A protein surface that mixes acidic, basic and nonpolar groups poses a difficult chemical problem, because a side chain that suits one neighbour may be repelled by the next, and any polar group stripped of water needs a new partner. Such a surface, made up of strands with adjoining helices and loops, was the site for an antibody Fv on an HTH crp-type domain-containing protein from Chloroflexota. Nothing here was measured: the structures and the effects on binding were computed predictions, best taken as plausible estimates.

Target sequence: MSTTPGWTFITNHGLVLSYIFHNTKSTAREIANYVGVTERTTHKIISDLESAGYIERRKRGRRNIYRVDPTLPLRHHTKQDILVEEVLEALTTKTIDVVRAATEQQLA

Starting Fv: VH: QVQLVQSGAEVKKPGASVKVSCKAFGYTFTDYYIHWVRQAPGQGLEWVGWINPKDGDTNYAQKFQGRVTMTRDTSISTAYMELSRLRSDDTAVYYCARTDRLIIEDIIWGQGTMVTVSS VL: DIQMTQSPSSVSASVGDRVTIACRASESIGNNLNWYQQRPGKAPQLLIYAADDLQSGVPSRFSGSGSGTDFTLTINSLQPEDFATYYCQQDRGRTWTFGGGTKLEIK

The two are predicted to dock like this:
Amino acid sequence: MSTTPGWTFITNHGLVLSYIFHNTKSTAREIANYVGVTERTTHKIISDLESAGYIERRKRGRRNIYRVDPTLPLRHHTKQDILVEEVLEALTTKTIDVVRAATEQQLA
Amino acid sequence: QVQLVQSGAEVKKPGASVKVSCKAFGYTFTDYYIHWVRQAPGQGLEWVGWINPKDGDTNYAQKFQGRVTMTRDTSISTAYMELSRLRSDDTAVYYCARTDRLIIEDIIWGQGTMVTVSS
Amino acid sequence: DIQMTQSPSSVSASVGDRVTIACRASESIGNNLNWYQQRPGKAPQLLIYAADDLQSGVPSRFSGSGSGTDFTLTINSLQPEDFATYYCQQDRGRTWTFGGGTKLEIK
């Protein structure tokens, strides 16, 4: 699944964060394919999330282990009373189904 | 070699305080969190809280709010847990453990410190 | 606070048996679930992290499964050194909660 519109409601940073929250052992290629961006863009996004404290990562073979801090507030100054976990929960039913289906296609 | 070495056993009376130390060796002390976990004799594990040695930030289990204080001295790579207004049910082995902030796979435990609270 | 319920509280089994231990969270914790083994008089040892990842040096007869609220630790072909107490633990966010433990005893 990829987006073709000029804009979306969820940024690529949000999509990466949601993906790795549900798929803690991932390659950059898998993340890039899900979000519909290049691996270079994926690395940039992961670095942004890491430097801002939203995630940690450790290399494990060809994959990274990712952990998301669900207790941090959103970045935008108007939304700092909302936690990451609230956004992830709002996306969970549909995002999890989409992520699960895409991952199963790649592994099949 | 990476290790955590804790202070020796303590015997205290109810109402007293105890301060347990946890000295880090073989790694950069300020790069990792220190958690404290206790275990009463014959009982399960109970999380007390953590400290981030880099900035001194702490987070305590609600059960211990107001009675526990975690501190550190980065010049000697040592974390401390102080528990006040001791009760007999605070009798336990107190462990320190080092982890990353979110990732736990590199956890290292101290040897434990027995604290006995008796009248 | 997230509550962790672990069952059974004890298991009696023989060498070579397959043992399954369950752990349930009071709310969804994703895959933020770890398993520890503790021998008498020793600190706990991490076996499994992120629900199903084996810690380095842990034998492959140990496996973890589950996500959300329901998790399982499985020990295939039980060995004499596996008789110990096992704890699940959640680490979602900035707090930890341990399950009550499961004591695995030789039959």

Antibody residues are marked HC (heavy chain) or LC (light chain) and numbered sequentially along each chain, while unmarked residues belong to the target. Each mutant was made from, and compared with, the best design up to that point, called the parent.

The pair HC R101N and HC D106E was predicted to be strongly deleterious. In the parent, HC Arg101 of CDR-H3 hydrogen bonded to the backbone of Gly53, lay against Asp69 in a salt bridge, and bonded through its own backbone to Glu56. HC Asp106, in the same loop, only grazed Arg58. The mutant could not be placed reliably on the target. Asparagine lacks the reach and charge of arginine, which made that change the likelier cause, although the two were not separated.

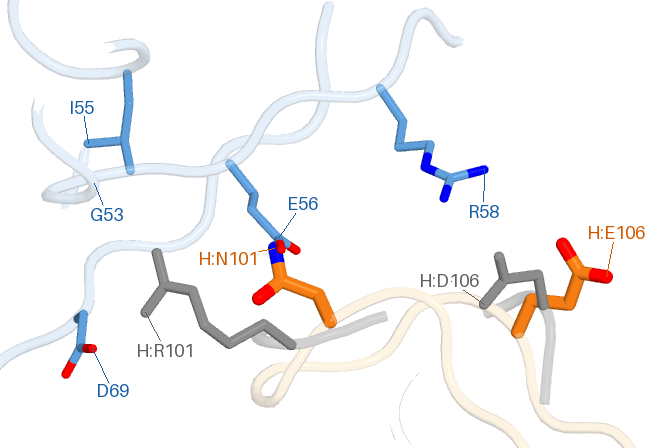
HC R101N and HC D106E are overlaid on the parent's pose near Gly53, Glu56, Arg58 and Asp69, with old side chains in gray, new ones in orange and target residues in blue. These views use one predicted model apiece and draw its polar contacts as dashes; some don't hold up in repeat predictions, and the text doesn't count them.

HC L102K, made alone, was also predicted to be strongly deleterious. This CDR-H3 leucine had nestled among Ile55, Glu56, Arg67, Val68 and Asp69, and with lysine no dependable binding mode emerged. Despite the nearby acids, the spot probably acted as a nonpolar pocket, where burying a charge would be costly.

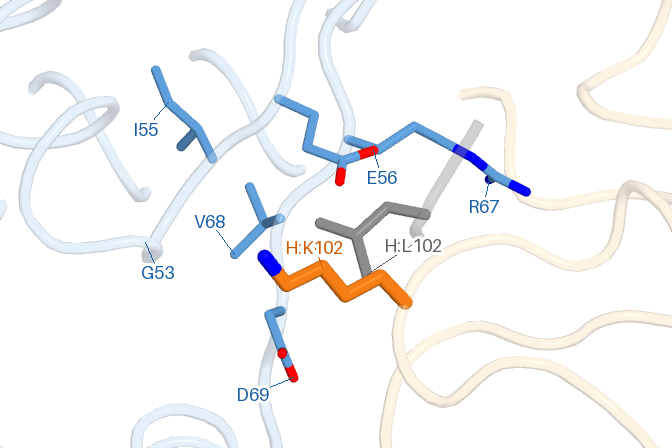
HC L102K is shown with Ile55, Glu56, Arg67, Val68 and Asp69.

For HC R101L with LC L54Y, the predicted effect was deleterious. LC Leu54 of CDR-H3's neighbouring loop CDR-L2 had scarcely reached Arg60, whereas leucine at HC 101 removed the charged group that paired with Asp69. That loss was a plausible cause, but the mutant's placement was uncertain, and the contacts did not explain why it suffered less than the asparagine mutant.

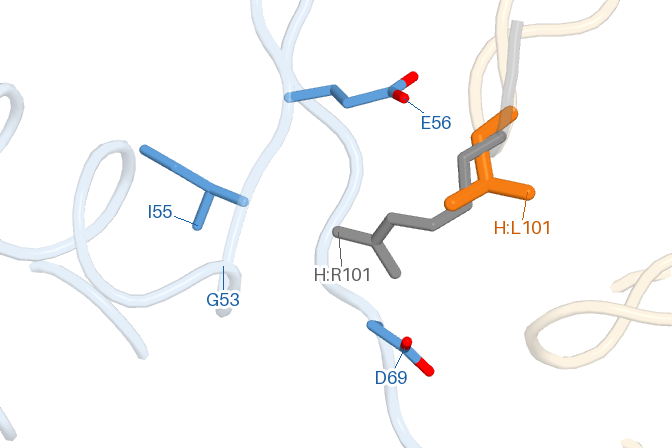
HC R101L is shown beside Gly53, Ile55, Glu56 and Asp69.

A strongly deleterious effect was predicted for LC G93E. The glycine, in CDR-L3, had made only glancing contact with Pro70 and Thr71, yet the mutant gave no trustworthy complex. Repulsion from nearby Glu85 or Asp69 was one possible reason, and loss of glycine's backbone freedom another.

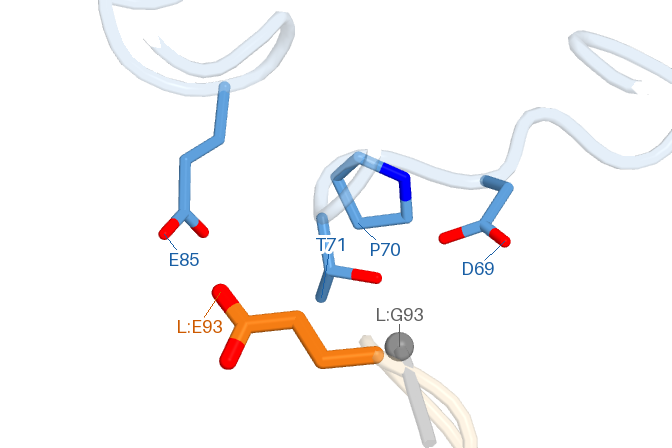
LC G93E is overlaid on the parent's pose near Asp69, Pro70, Thr71 and Glu85.

Combining HC Y32Q with HC I103H was predicted to be severely deleterious. HC Tyr32 of CDR-H1 had no persistent contact with the target. HC Ile103 of CDR-H3, however, lay across Glu56, Arg57, Arg58 and Arg67 and made a backbone hydrogen bond to Glu56. Long charged side chains have hydrocarbon stems that suit an aliphatic partner, and a flat, polar histidine may have fitted them poorly. With paired changes and no reliable structure, this remained an inference.

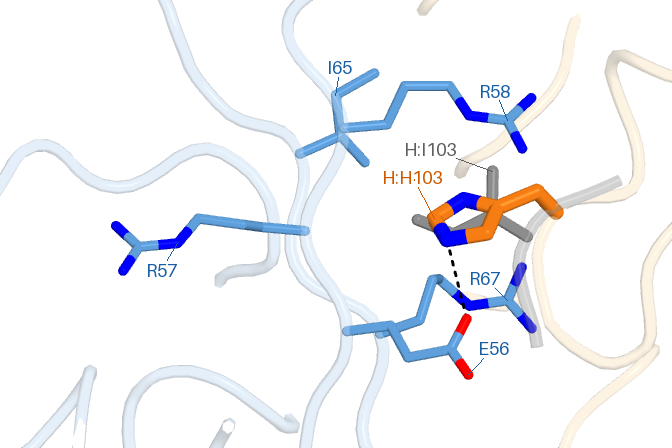
HC I103H is shown among Glu56, Arg57, Arg58, Ile65 and Arg67.

The mutant carrying HC R101H and LC D91N was predicted to be strongly deleterious as well. Each change took away a salt bridge partner, since HC Arg101 had paired with Asp69 and LC Asp91 of CDR-L3 with Arg67. Histidine is mostly uncharged and asparagine is neutral, so either could have contributed. The mutant's bound geometry was left unresolved.

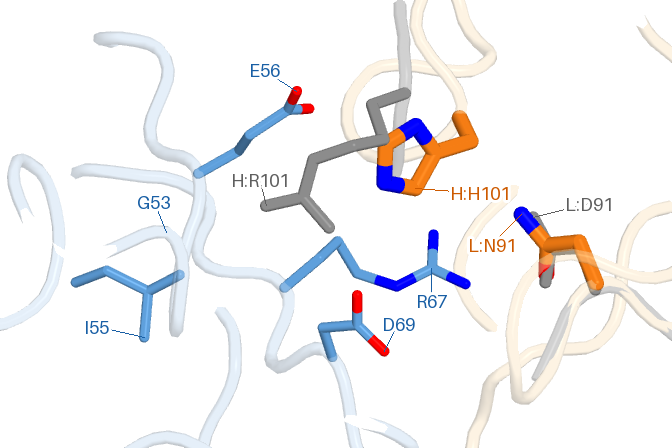
HC R101H and LC D91N are overlaid on the parent's pose with Gly53, Glu56, Arg67 and Asp69.

LC Y49E was predicted to be neutral. This framework tyrosine had rested on Ile65, while the glutamate instead formed a salt bridge with Arg67, and HC Leu102 gained a backbone hydrogen bond to the same arginine. The new polar contacts apparently did no more than repay the lost packing, and the tyrosine was kept.

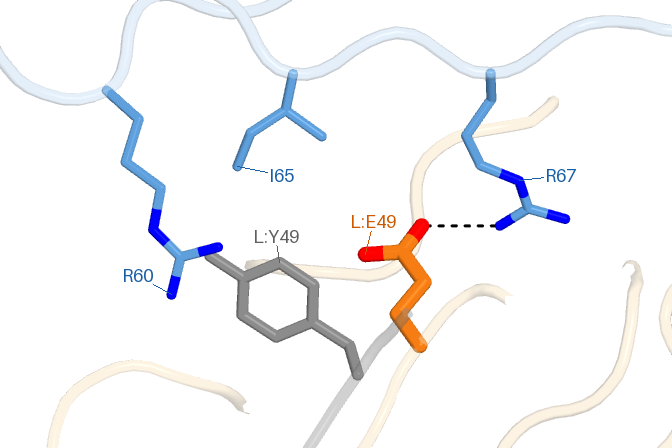
LC Y49E is shown with Arg60, Ile65 and Arg67.

Together, LC A50D and LC R92V were predicted to be deleterious. LC Ala50 of CDR-L2 had just brushed Thr24 and Lys25, and LC Arg92 of CDR-L3 had formed a salt bridge with Glu85. No convincing complex was obtained, so the cost could have come from a poorly accommodated carboxylate, from losing the ion pair without compensation, or from both.

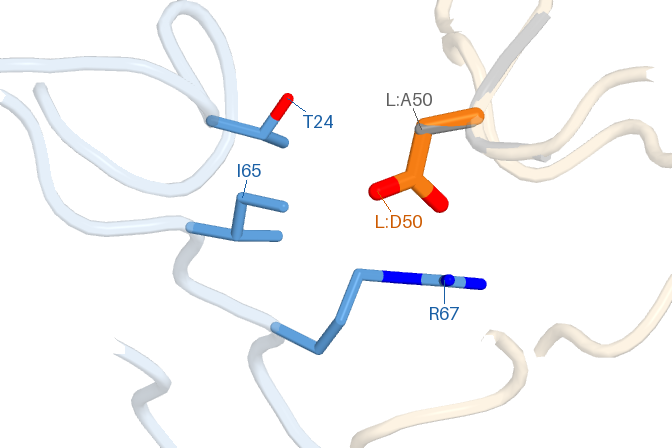
LC A50D is overlaid on the parent's pose near Thr24, Ile65 and Arg67.

The prediction for HC R101T with LC Y49R was strongly deleterious. Threonine could not reproduce the arginine's salt bridge to Asp69, and the LC change replaced a ring lying on Ile65 with a positive charge close to Arg67. Both were plausible liabilities in a mutant whose position on the target stayed uncertain. The starting Fv remained the parent.

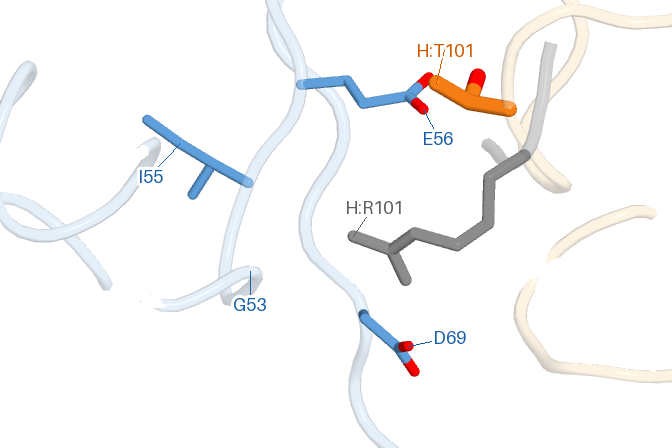
HC R101T is overlaid on the parent's pose beside Gly53, Ile55, Glu56 and Asp69.

The single change LC N32Y was predicted to be beneficial. The asparagine, in CDR-L1, had offered a hydrogen bond to Arg67. Tyrosine packed against both Phe21 and Arg67 and hydrogen bonded to the backbone of Val68. Its advantage probably lay in combining a broad ring, suited to aromatic and arginine neighbours, with a hydroxyl able to satisfy a polar group. This mutant became the parent.

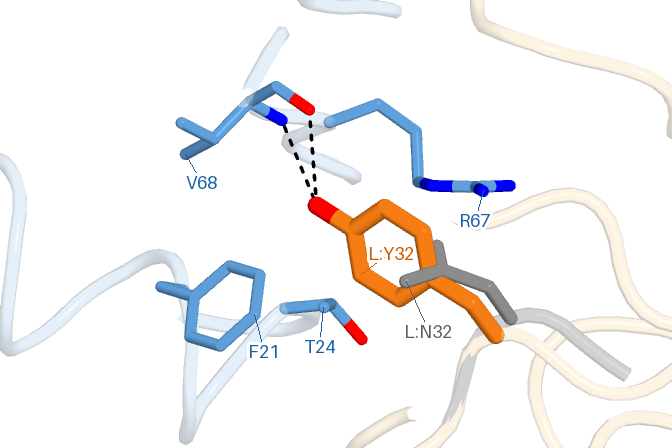
LC N32Y is shown with Phe21, Thr24, Arg67 and Val68.

Adding LC N31D and LC R92Y was predicted to be strongly beneficial. In CDR-L1, LC Asp31 kept the asparagine's hydrogen bond to Thr24 and added a salt bridge to Arg67, supplying charge with little change of shape. LC Tyr92 gave up the salt bridge to Glu85 and settled against Phe21 and Pro70, rings that are natural partners for an aromatic side chain. Elsewhere, LC Arg94 gained packing against Asp69 and HC Leu102 lost contact with Val68. Neither change could be credited alone, and both were carried forward.

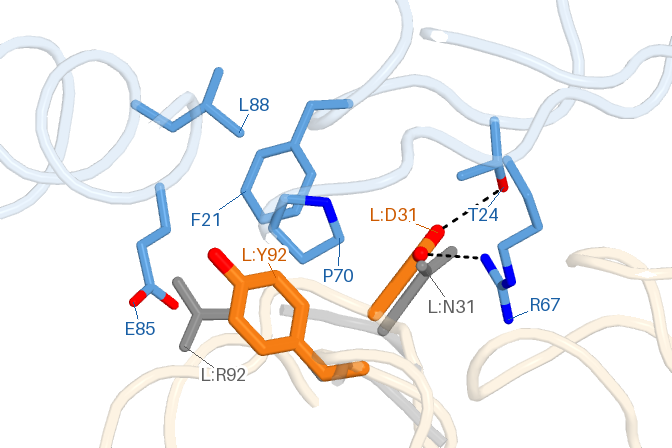
LC R92Y and LC N31D are shown with Phe21, Thr24, Arg67, Pro70 and Glu85.

On this parent, LC G93K was predicted to be neutral. Where glycine had hardly met the target, lysine lay along Thr71 and Glu85 and formed a salt bridge with the latter. The cost of desolvating and ordering a flexible side chain may have cancelled the gain, and the parent was retained. Tolerance of lysine suggested that the earlier glutamate had suffered more from charge than from bulk, although the parents differed.

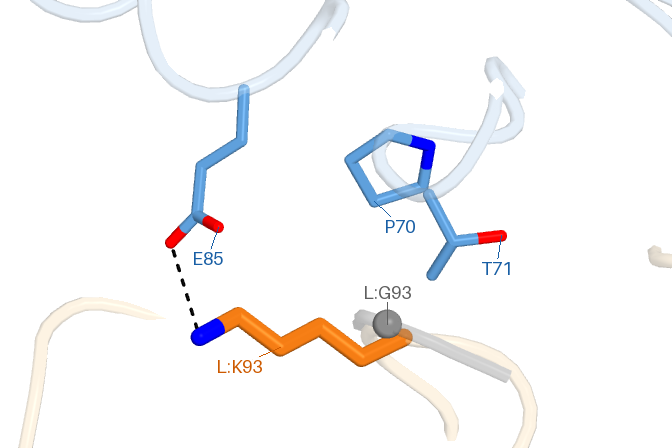
LC G93K is shown next to Pro70, Thr71 and Glu85.

HC R101F paired with LC Y32L was predicted to be markedly deleterious. Phenylalanine could supply neither the charge for Asp69 nor a side-chain hydrogen bond to Gly53. Leucine lacked the ring and hydroxyl of the tyrosine that had engaged Phe21, Arg67 and Val68. The complex could not be modelled with assurance, but hydrophobic bulk seemed an inadequate substitute at one or both positions.

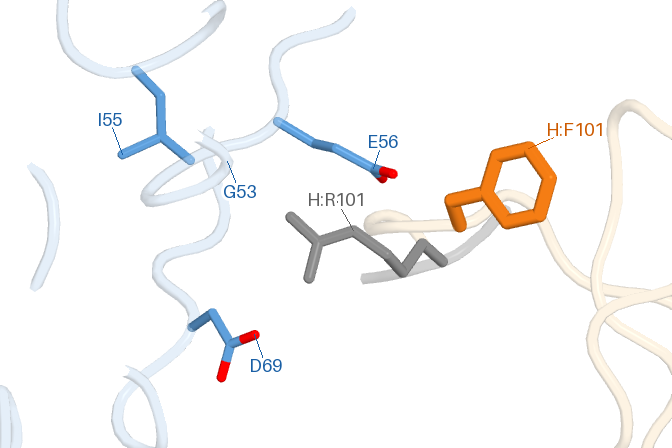
HC R101F is overlaid on the parent's pose near Gly53, Ile55, Glu56 and Asp69.

For HC D100L with LC G93K, the predicted effect was beneficial. HC Asp100 of CDR-H3 had formed a salt bridge with Arg58, but at the price of sitting near the like charge of Glu56. Leucine packed against both residues, and LC Lys93 again engaged Thr71 and Glu85. HC Glu105 took up a salt bridge with Arg58, HC Leu102 regained Val68, and LC Asp31 added a backbone hydrogen bond to Arg67. That arginine in turn lost its packing with LC Tyr49 and its salt bridge with LC Asp91. Because LC G93K alone had been neutral on the same parent, the gain probably depended on HC D100L and relief of the repulsion, though cooperation between the changes was not excluded. Both entered the parent.

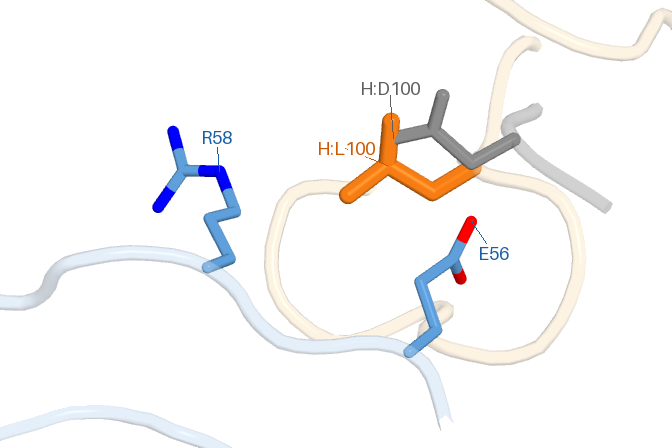
HC D100L is shown with Glu56 and Arg58.

LC G30Y was predicted to be neutral. The CDR-L1 glycine had only skimmed Phe21, and tyrosine packed against it. An unfavourable approach of LC Glu27 to Glu85 disappeared, but so did a hydrogen bond from LC Tyr49 to Arg67. With LC Tyr32 and LC Tyr92 already on Phe21, another ring perhaps had little to add, and the change was not kept.

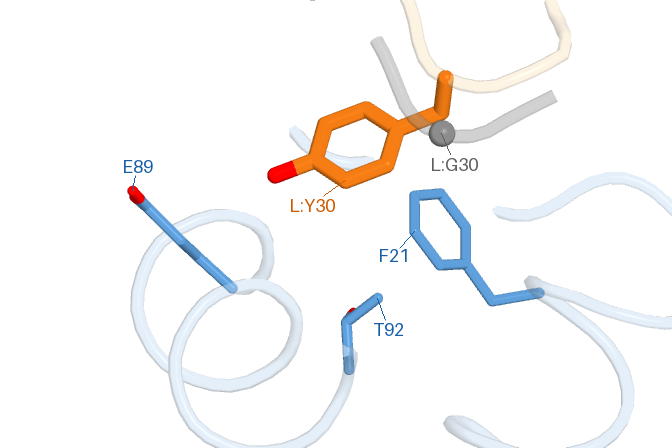
LC G30Y is shown near Phe21, Glu89 and Thr92.

The best design overall therefore carried HC D100L with LC N31D, LC N32Y, LC R92Y and LC G93K. It was predicted to be a large improvement on the starting Fv, and its interface was modelled with confidence.

Final Fv: VH: QVQLVQSGAEVKKPGASVKVSCKAFGYTFTDYYIHWVRQAPGQGLEWVGWINPKDGDTNYAQKFQGRVTMTRDTSISTAYMELSRLRSDDTAVYYCARTLRLIIEDIIWGQGTMVTVSS VL: DIQMTQSPSSVSASVGDRVTIACRASESIGDYLNWYQQRPGKAPQLLIYAADDLQSGVPSRFSGSGSGTDFTLTINSLQPEDFATYYCQQDYKRTWTFGGGTKLEIK

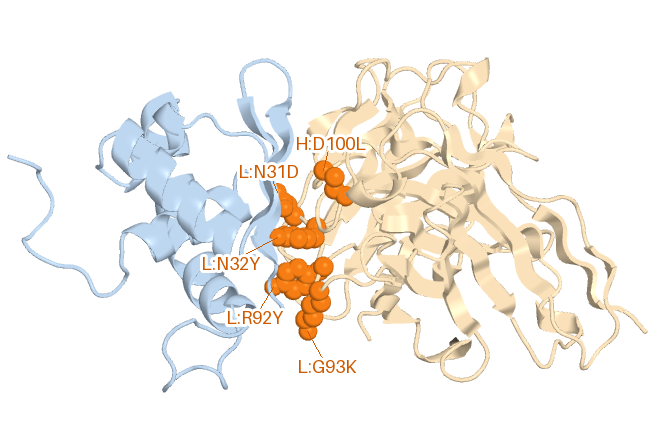
The whole final complex is shown with the target in pale blue, the Fv in pale orange and the side chains that differ from the start as orange spheres.

The predictions favoured a binder that laid CDR-H3 along the target strand around Glu56, held by backbone hydrogen bonds. In that loop they favoured arginine at HC 101 to reach Gly53 and Asp69, leucine at HC 102 for the pocket by Ile55 and Val68, and aliphatic side chains at HC 100 and HC 103 against the stems of charged residues, with HC Glu105 and HC Asp106 pairing with Arg58. On the light chain, the clearest preference was for tyrosine at LC 32, against Phe21 and Arg67. An acid at LC 31 facing Arg67 and an aromatic ring at LC 92 on Phe21 and Pro70 were favoured as a pair.

The predictions argued against lysine at HC 102 and glutamate at LC 93, and more tentatively against an acid at HC 100 or histidine at HC 103. Every mutant lacking HC Arg101 fared worse, although each also carried another change. New contacts from LC 30, LC 49 or LC 93 brought no predicted benefit by themselves, so an added ring or salt bridge was not sufficient reason to expect tighter binding.